A lysine on a helical face of aq_532, an uncharacterized protein from Aquifex aeolicus, lies where both chains of an antibody Fv meet the target. In the starting design, aromatic and acidic side chains surround it. The candidates below are ranked variants of that Fv, each compared with its parent, the best design up to that point. All structures and outcomes are computed predictions, and none has been measured in the laboratory.

Target sequence: SDYLLRAESLFSQLKDANAKEETPYLYGKVKGYYEAIKLYAVEYKEDRIKTLFTLMSKNTKKAVRGAYTEREPLTELITFEPRVYFEEYCDGIMDECFYEKHYEKEKFIELVDYFSLKRRVEFLRNHEGKYCAPFDFGMAEALFNAVSLELMQEKPDEKVLIALREKLEPILVMAEEKLRYAMKKELPCYRNRLSEHIGYWKP

Starting design: VH: QVTLKESGPTLVKPTQTLTLTCTFSGFSLSTFGVGVAWIRQPPGKALEWLADIYWDDDEDYYPALKNRLTITKDTSKNQVVLTMTNMDPVDTATYYCARIESWRDAQGPFDYWGQGTLVTVSS VL: EIVLTQSPDFQSVTPKEKVTITCRASQSIGNYIHWYQQKPDQYPKLLIKYASESTSGVPSRFSGSGSGTDFTLTINSLEAEDAATYYCQQSYYLPWTFGQGTKVEIK

Structure prediction before any mutation:
Amino acid sequence: SDYLLRAESLFSQLKDANAKEETPYLYGKVKGYYEAIKLYAVEYKEDRIKTLFTLMSKNTKKAVRGAYTEREPLTELITFEPRVYFEEYCDGIMDECFYEKHYEKEKFIELVDYFSLKRRVEFLRNHEGKYCAPFDFGMAEALFNAVSLELMQEKPDEKVLIALREKLEPILVMAEEKLRYAMKKELPCYRNRLSEHIGYWKP
Amino acid sequence: QVTLKESGPTLVKPTQTLTLTCTFSGFSLSTFGVGVAWIRQPPGKALEWLADIYWDDDEDYYPALKNRLTITKDTSKNQVVLTMTNMDPVDTATYYCARIESWRDAQGPFDYWGQGTLVTVSS
Amino acid sequence: EIVLTQSPDFQSVTPKEKVTITCRASQSIGNYIHWYQQKPDQYPKLLIKYASESTSGVPSRFSGSGSGTDFTLTINSLEAEDAATYYCQQSYYLPWTFGQGTKVEIK
Repeated sequence: SDYLLRAESLFSQLKDANAKEETPYLYGKVKGYYEAIKLYAVEYKEDRIKTLFTLMSKNTKKAVRGAYTEREPLTELITFEPRVYFEEYCDGIMDECFYEKHYEKEKFIELVDYFSLKRRVEFLRNHEGKYCAPFDFGMAEALFNAVSLELMQEKPDEKVLIALREKLEPILVMAEEKLRYAMKKELPCYRNRLSEHIGYWKP
Repeated sequence: QVTLKESGPTLVKPTQTLTLTCTFSGFSLSTFGVGVAWIRQPPGKALEWLADIYWDDDEDYYPALKNRLTITKDTSKNQVVLTMTNMDPVDTATYYCARIESWRDAQGPFDYWGQGTLVTVSS
Repeated sequence: EIVLTQSPDFQSVTPKEKVTITCRASQSIGNYIHWYQQKPDQYPKLLIKYASESTSGVPSRFSGSGSGTDFTLTINSLEAEDAATYYCQQSYYLPWTFGQGTKVEIK
């Protein structure tokens, strides 16, 4: 589609800036959005492609700027916050009533194990995932954002959610393994959490 | 109907700080993908991009002027403000604000412009 | 910084004739080039975006072409109201930059 051709221009910009080496977190995030767009292109969901392309383009601009300024900020994390419902049901034999907690779109939340994904991505984000596993974390974060955006739709597409989850899981595992290793060995990427505030750390 | 309008002083003395306000309607900076830029044009010369600001608070500045420029927004008032310090006669120009077409691509063109305001820097 | 060089700096053209304006970028910029029209004492107006995409309300006589480093704005039958200065602008790489402009006059 037209968006895939336009994405080639964005990757050319990233190459010109050496973003893979200079801003690997943002490079990974751009790549993750690209992978999500490819999944949506198969399903002809143009409005969702437009949103993802805007995010891809924005992160490309930030990666290029970051390479010149030697700064690589964390960018958007998009989370789906489902409404909570309580359902009462009563046992006529025991004359007792119970409350059961339910979420909107519960079927889809369970399909991708959303709350677990959210916790895992947030853990990486809060524990130096950007420094210890930048490419994998960035890519995982973009794919997670795509899952969140799909869950926000009036009628989420099960095939797209499954495809996103399948692509996301191995990348998320890799990021988690790299971070766990860095934490266990106390590597500089993990122990230098002050580097973002004073600008010393940019490996 | 998208409109933008620049306001602020038309005469500034050298070394003073210029503050320009862009007031717009027909769109909001709280809307995903929206950005606003400032561009200037010295009399008889080419257009020069100065700065921009986006819905997500991202800001960009022309590097040679970065130390002198500050761009801010007030989304509730549909306003973007440009501050430029240490004005010099060479900064005499018509100043425009413009909407960035970025709802599909954060690197889009300037699709709607204000009418511009001439700022003269003279003793 | 990407420099955009337009050609010619100005031209005087007989009505109904074809106008060709070129814009050359100092490096490849894909299709991230946009064209603006600025009539005397007016603000610029977007004509063509992403090298070749027409914008709403722009007459069909305006077209754009090119990719990479060489771009062209064409007015296939010049009208009197087309007398203006035309600018190309790139949005590939910060800082965003404009060409120096091409002034078109009616002969």

Numbering runs sequentially along each chain and follows no antibody scheme. Binder residues carry the prefix VH or VL, and unprefixed residues, such as that lysine, Lys61, belong to the target.

## Histidine in place of VL Tyr92

VL Tyr92, in CDR-L3, lies against Gln13 and hydrogen-bonds to Asp16 and to the backbone of Ser12 and Gln13. With histidine in its place, predicted binding is far weaker, and no reliable bound arrangement emerges. The shorter side chain probably cannot reach the partners of the tyrosine hydroxyl.

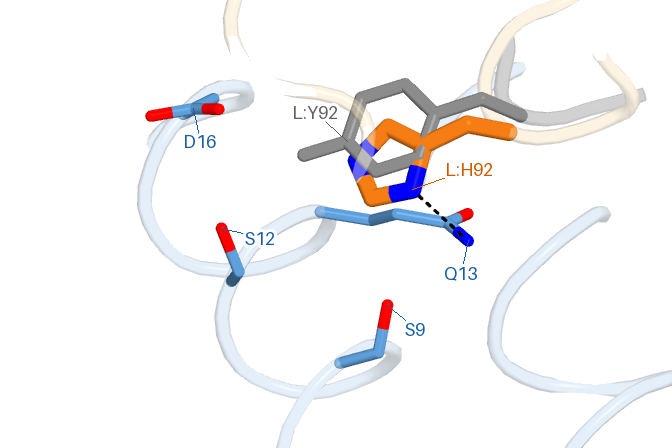
Histidine (orange) in place of VL Tyr92 (gray), with target residues Ser9, Ser12, Gln13 and Asp16 in blue. Here and below, any dashes link polar atoms that lie close in one sampled model; the description keeps to bonds found in a majority of the models.

## Histidine in place of VH Trp103

This candidate has histidine in place of VH Trp103, a CDR-H3 residue that rests on Lys50 and hydrogen-bonds through its backbone to Thr54. Predicted binding is essentially unchanged, and the parent is retained. The histidine sits against Tyr3 and Arg6 instead, with hydrogen bonds to both, while VH Arg104 no longer lies near the like charge of Arg6. These gains may roughly offset the lost contacts.

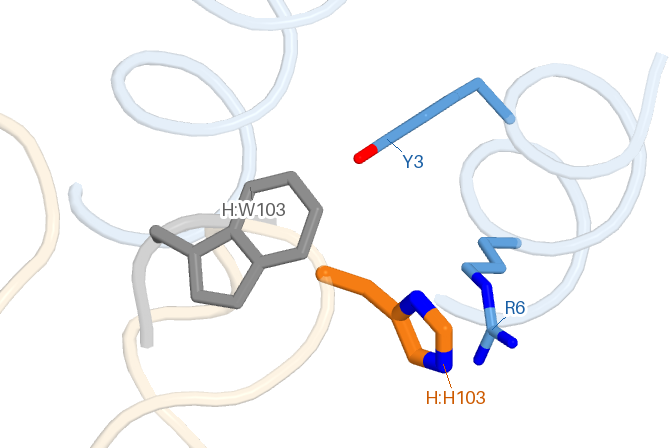
Histidine in place of VH Trp103 beside Tyr3 and Arg6, with the old binder overlaid on the new pose.

## Glutamine in place of VL Gly30

In CDR-L1, glutamine takes the place of VL Gly30, which only grazes Ser9. The candidate comes out far behind in the prediction and cannot be placed on the target with confidence. No contact accounts for this, although the loop may need the small size or backbone freedom of glycine.

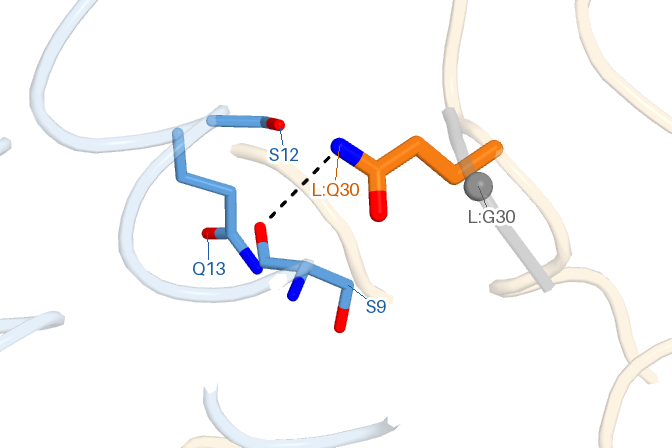
Glutamine in place of VL Gly30, shown with Ser9, Ser12 and Gln13.

## Tyrosine in place of VH Trp103

Here tyrosine stands in place of VH Trp103, the neighbour of Lys50 and Thr54. The candidate outperforms the starting design in silico and becomes the parent. The backbone hydrogen bond to Thr54 persists, but the packing against Lys50 is lost, so the contacts do not explain the gain. The narrower ring may simply suit the loop better.

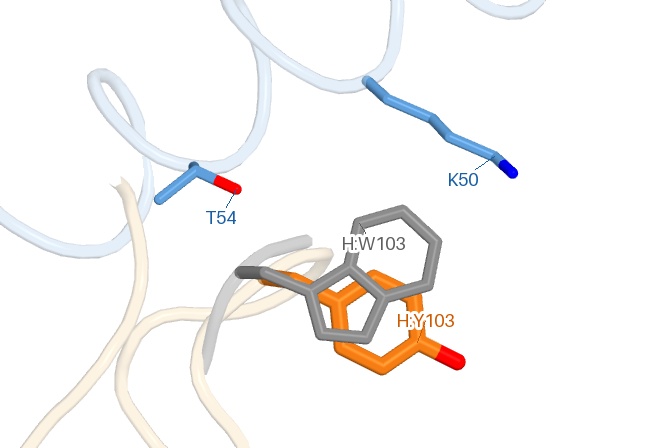
Tyrosine in place of VH Trp103, shown with Lys50 and Thr54.

## Valine in place of VH Ser102

The adjacent VH Ser102 makes only marginal contact with Thr54. Valine in its place is predicted to be harmful and is not kept. Valine engages Thr54 no more than serine does, but its neighbours rearrange: VH Tyr103 meets Lys50, VH Arg104 meets Arg6, and packing against Ser57 passes from VH Ala106 to VH Asp105. The branched side chain may therefore act by reshaping CDR-H3.

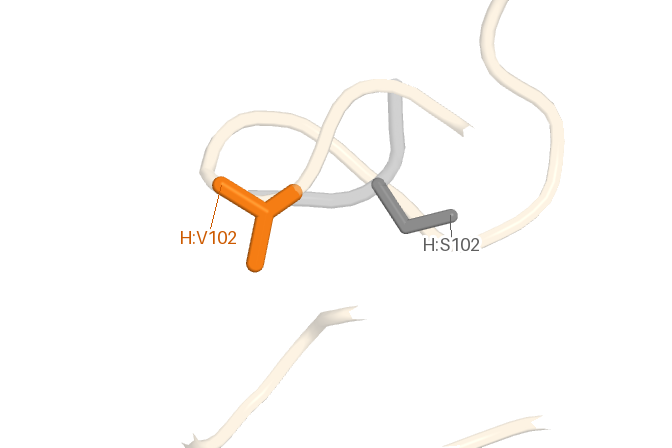
Valine in place of VH Ser102, with no target residue near enough to draw.

## Arginine in place of VL Trp96

Arginine is put in place of VL Trp96, whose ring in CDR-L3 lies against Lys61. Predicted binding is sharply reduced, and the complex has no dependable pose. A likely reason is that the replacement removes an aromatic surface for the lysine and puts another positive charge beside it.

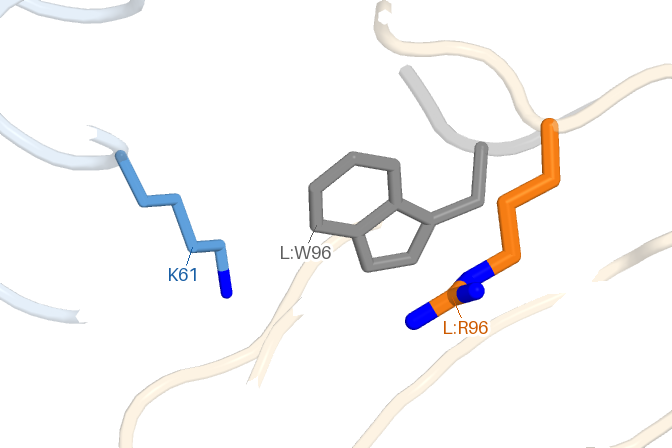
Arginine in place of VL Trp96, shown with Lys61.

## Leucine in place of VH Ser102

This candidate carries leucine in place of VH Ser102, at the fringe of Thr54. It underperforms the parent in silico. Leucine finds no stable target contact, VH Ala106 loses its packing and backbone hydrogen bond with Ser57, and VH Tyr54 leaves Lys58. Extra bulk probably displaces the loop, and new packing elsewhere, including VL Leu94 against Tyr68, appears not to compensate.

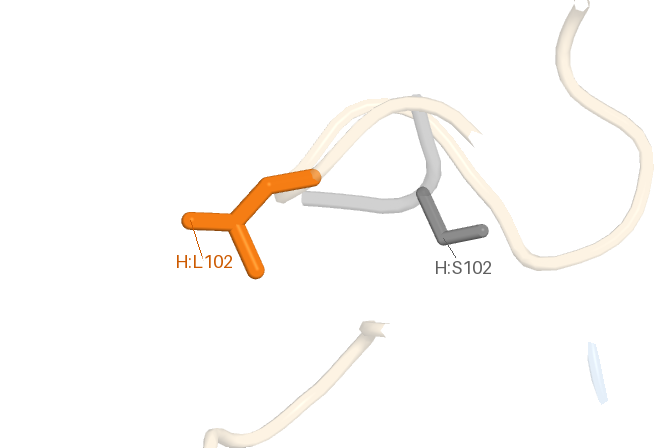
Leucine in place of VH Ser102, with no target residue within drawing range.

## Asparagine in place of VH Glu59

VH Glu59, in CDR-H2, just brushes Arg65 in the current parent. With asparagine in its place, the candidate falls far behind in the prediction. Its pose is too uncertain for contacts to explain the result. One possibility is that the acidic loop needs this charge opposite the basic helix, and another is that glutamate supports the loop's shape.

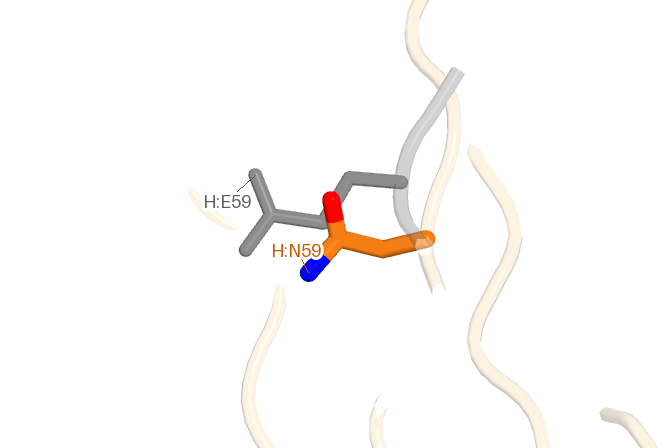
Asparagine in place of VH Glu59, with no target residue close enough to appear.

## Alanine in place of VH Ser102

Alanine now takes the place of VH Ser102, which scarcely reaches Thr54. Predicted binding is improved, and the replacement joins VH Tyr103 in the parent. The alanine backbone hydrogen-bonds to Thr54, although VH Asp58 stops packing against Lys58. Given the results for valine and leucine, a small side chain plausibly lets the main chain settle against the helix.

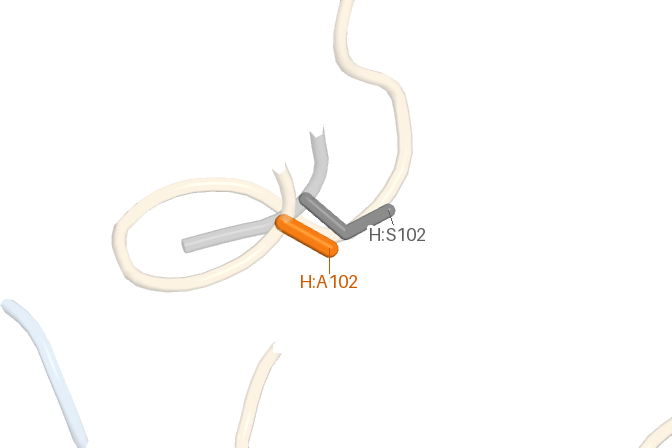
Alanine in place of VH Ser102, with no target residue near enough to show.

## Threonine in place of VH Ala102

The next replacement is threonine in place of VH Ala102, whose backbone bonds to Thr54. It is predicted to be very harmful, so alanine stays. Threonine holds no consistent target contact, and CDR-H2 is also disturbed: the salt bridges from VH Asp56 to Lys62 and from VH Asp58 to Lys61 disappear, while VH Asp52 pairs with Lys61. As with valine and leucine, a larger, branched side chain seems to fit poorly here.

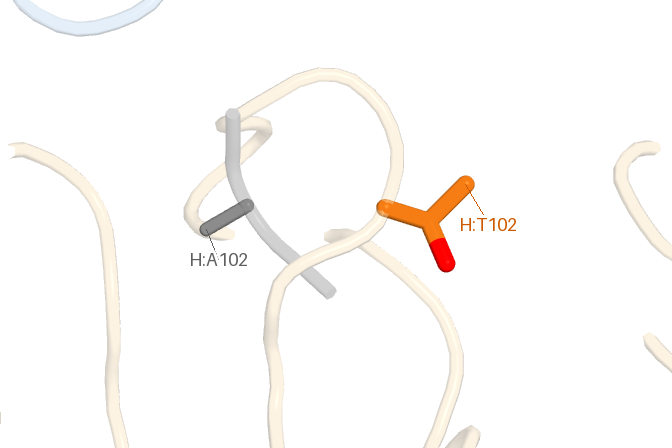
Threonine in place of VH Ala102, with the old binder overlaid on the new pose and no target residue close enough to draw.

## Phenylalanine in place of VH Arg104

VH Arg104 leans on Lys50, bonds through its backbone to Thr54, and sits near the positive charge of Arg6. With phenylalanine in its place, predicted binding is stronger, and this candidate becomes the parent. The ring nestles among Tyr3, Arg6, Lys50 and Phe53. Its backbone adds a bond to the Thr54 main chain, while VH Ala102, VH Tyr103 and VH Asp105 lose their bonds to that residue. The gain probably comes from relieving charge repulsion and covering a patch formed by aromatic rings and the hydrocarbon portions of basic side chains.

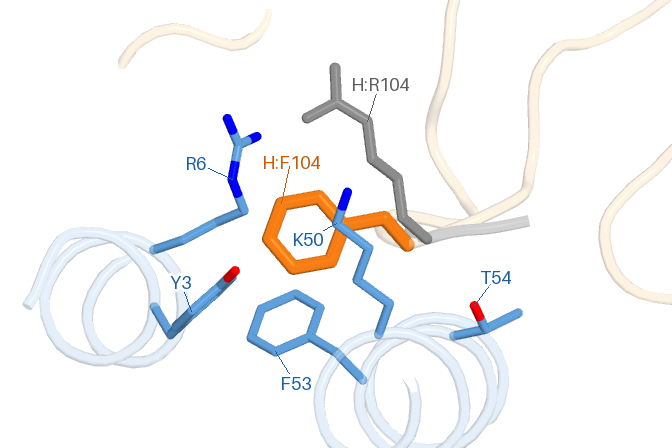
Phenylalanine in place of VH Arg104, shown with Tyr3, Arg6, Lys50, Phe53 and Thr54.

## Threonine in place of VH Phe104

Threonine is put in place of VH Phe104, the ring that contacts Tyr3, Arg6, Lys50 and Phe53. The candidate comes out behind in the prediction. Threonine keeps Lys50 and a backbone bond to Thr54 but misses the rest of the patch. Because it too is uncharged, the advantage of phenylalanine likely involves packing as well as the removal of a positive charge.

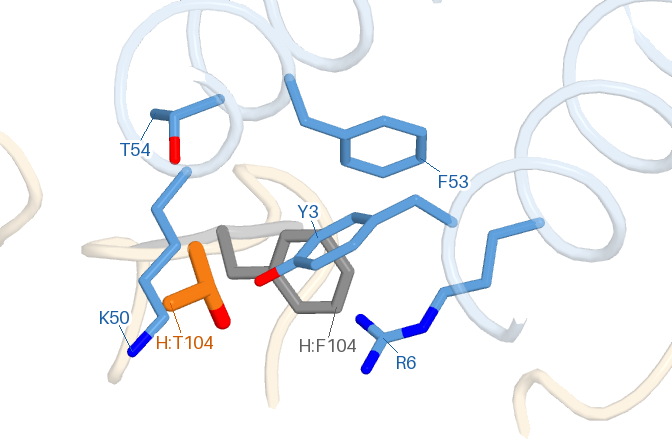
Threonine in place of VH Phe104, shown with Tyr3, Arg6, Lys50, Phe53 and Thr54.

## Glycine in place of VH Asp60

VH Asp60, in CDR-H2, forms salt bridges with Lys61 and Arg65. With glycine in its place, predicted binding is reduced. Only a faint contact with Arg65 remains, and VH Asp58 also loses its bridge to Lys61. VH Asp52 takes up that lysine, but apparently cannot make up for the broken charge network.

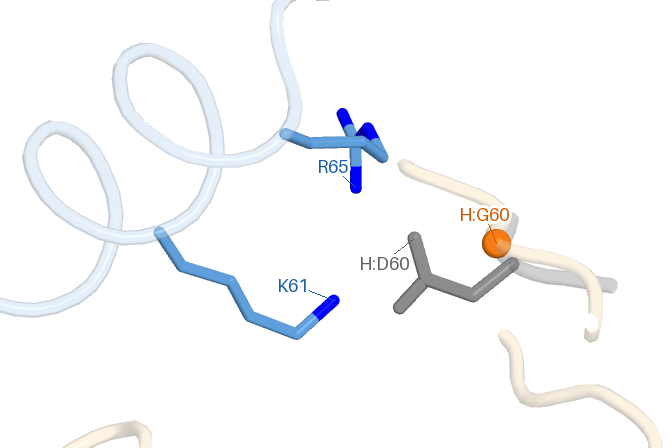
Glycine in place of VH Asp60, shown with Lys61 and Arg65.

## Tyrosine in place of VH Phe104

Tyrosine in place of VH Phe104 adds a hydroxyl to the ring lying among Tyr3, Arg6, Lys50 and Phe53. The replacement is predicted to be harmless but brings no clear advantage, so the parent stands. Tyrosine preserves most of the packing and hydrogen-bonds to Asp2 and the Tyr3 backbone. Meanwhile, Arg6 loses its salt bridge with VH Asp105 and its contact with VL Tyr50, which may cancel the benefit.

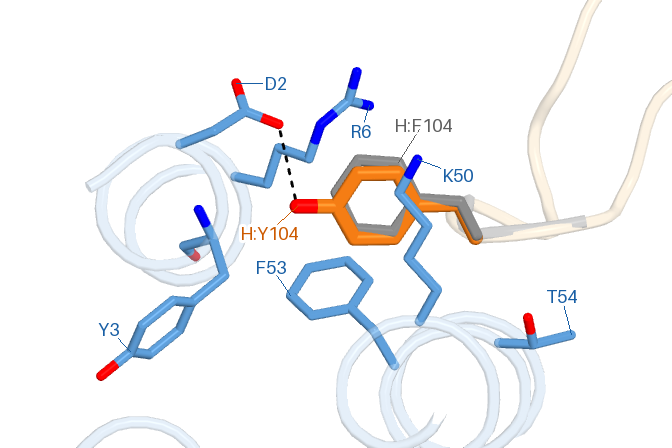
Tyrosine in place of VH Phe104, shown with Asp2, Tyr3, Arg6, Lys50, Phe53 and Thr54.

## The final design and the target's preferences

The best design carries VH Ala102, VH Tyr103 and VH Phe104, all in CDR-H3. It outperforms the start by a wide margin in silico, and its interface is modelled with confidence.

Final design: VH: QVTLKESGPTLVKPTQTLTLTCTFSGFSLSTFGVGVAWIRQPPGKALEWLADIYWDDDEDYYPALKNRLTITKDTSKNQVVLTMTNMDPVDTATYYCARIEAYFDAQGPFDYWGQGTLVTVSS VL: EIVLTQSPDFQSVTPKEKVTITCRASQSIGNYIHWYQQKPDQYPKLLIKYASESTSGVPSRFSGSGSGTDFTLTINSLEAEDAATYYCQQSYYLPWTFGQGTKVEIK

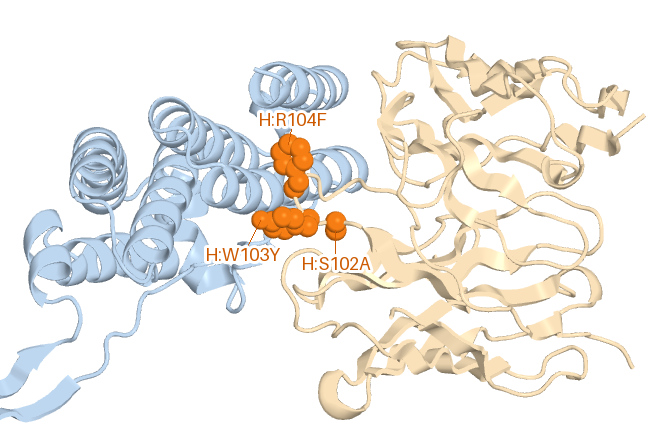
The whole final complex, with the target in pale blue, the binder in pale orange and the side chains that differ from the start as orange spheres.

The predictions favor acidic side chains at VH positions 56, 58 and 60, opposite the basic stretch of Lys58, Lys61, Lys62 and Arg65, with VL Trp96 against Lys61. They also favor VL Tyr92 beside Gln13 and Asp16. In CDR-H3 they prefer a small alanine at VH 102, tyrosine at VH 103, and phenylalanine or tyrosine at VH 104 to cover the patch around Arg6 and Phe53 while the backbone bonds to Thr54.

They weigh against positive charge near Arg6 or Lys61, larger or branched side chains at VH 102, and loss of the ring at VH 104 or the acid at VH 60. They also favor keeping VL Gly30 and VH Glu59, where contact with the target is minimal but the replacements examined carry a large predicted cost.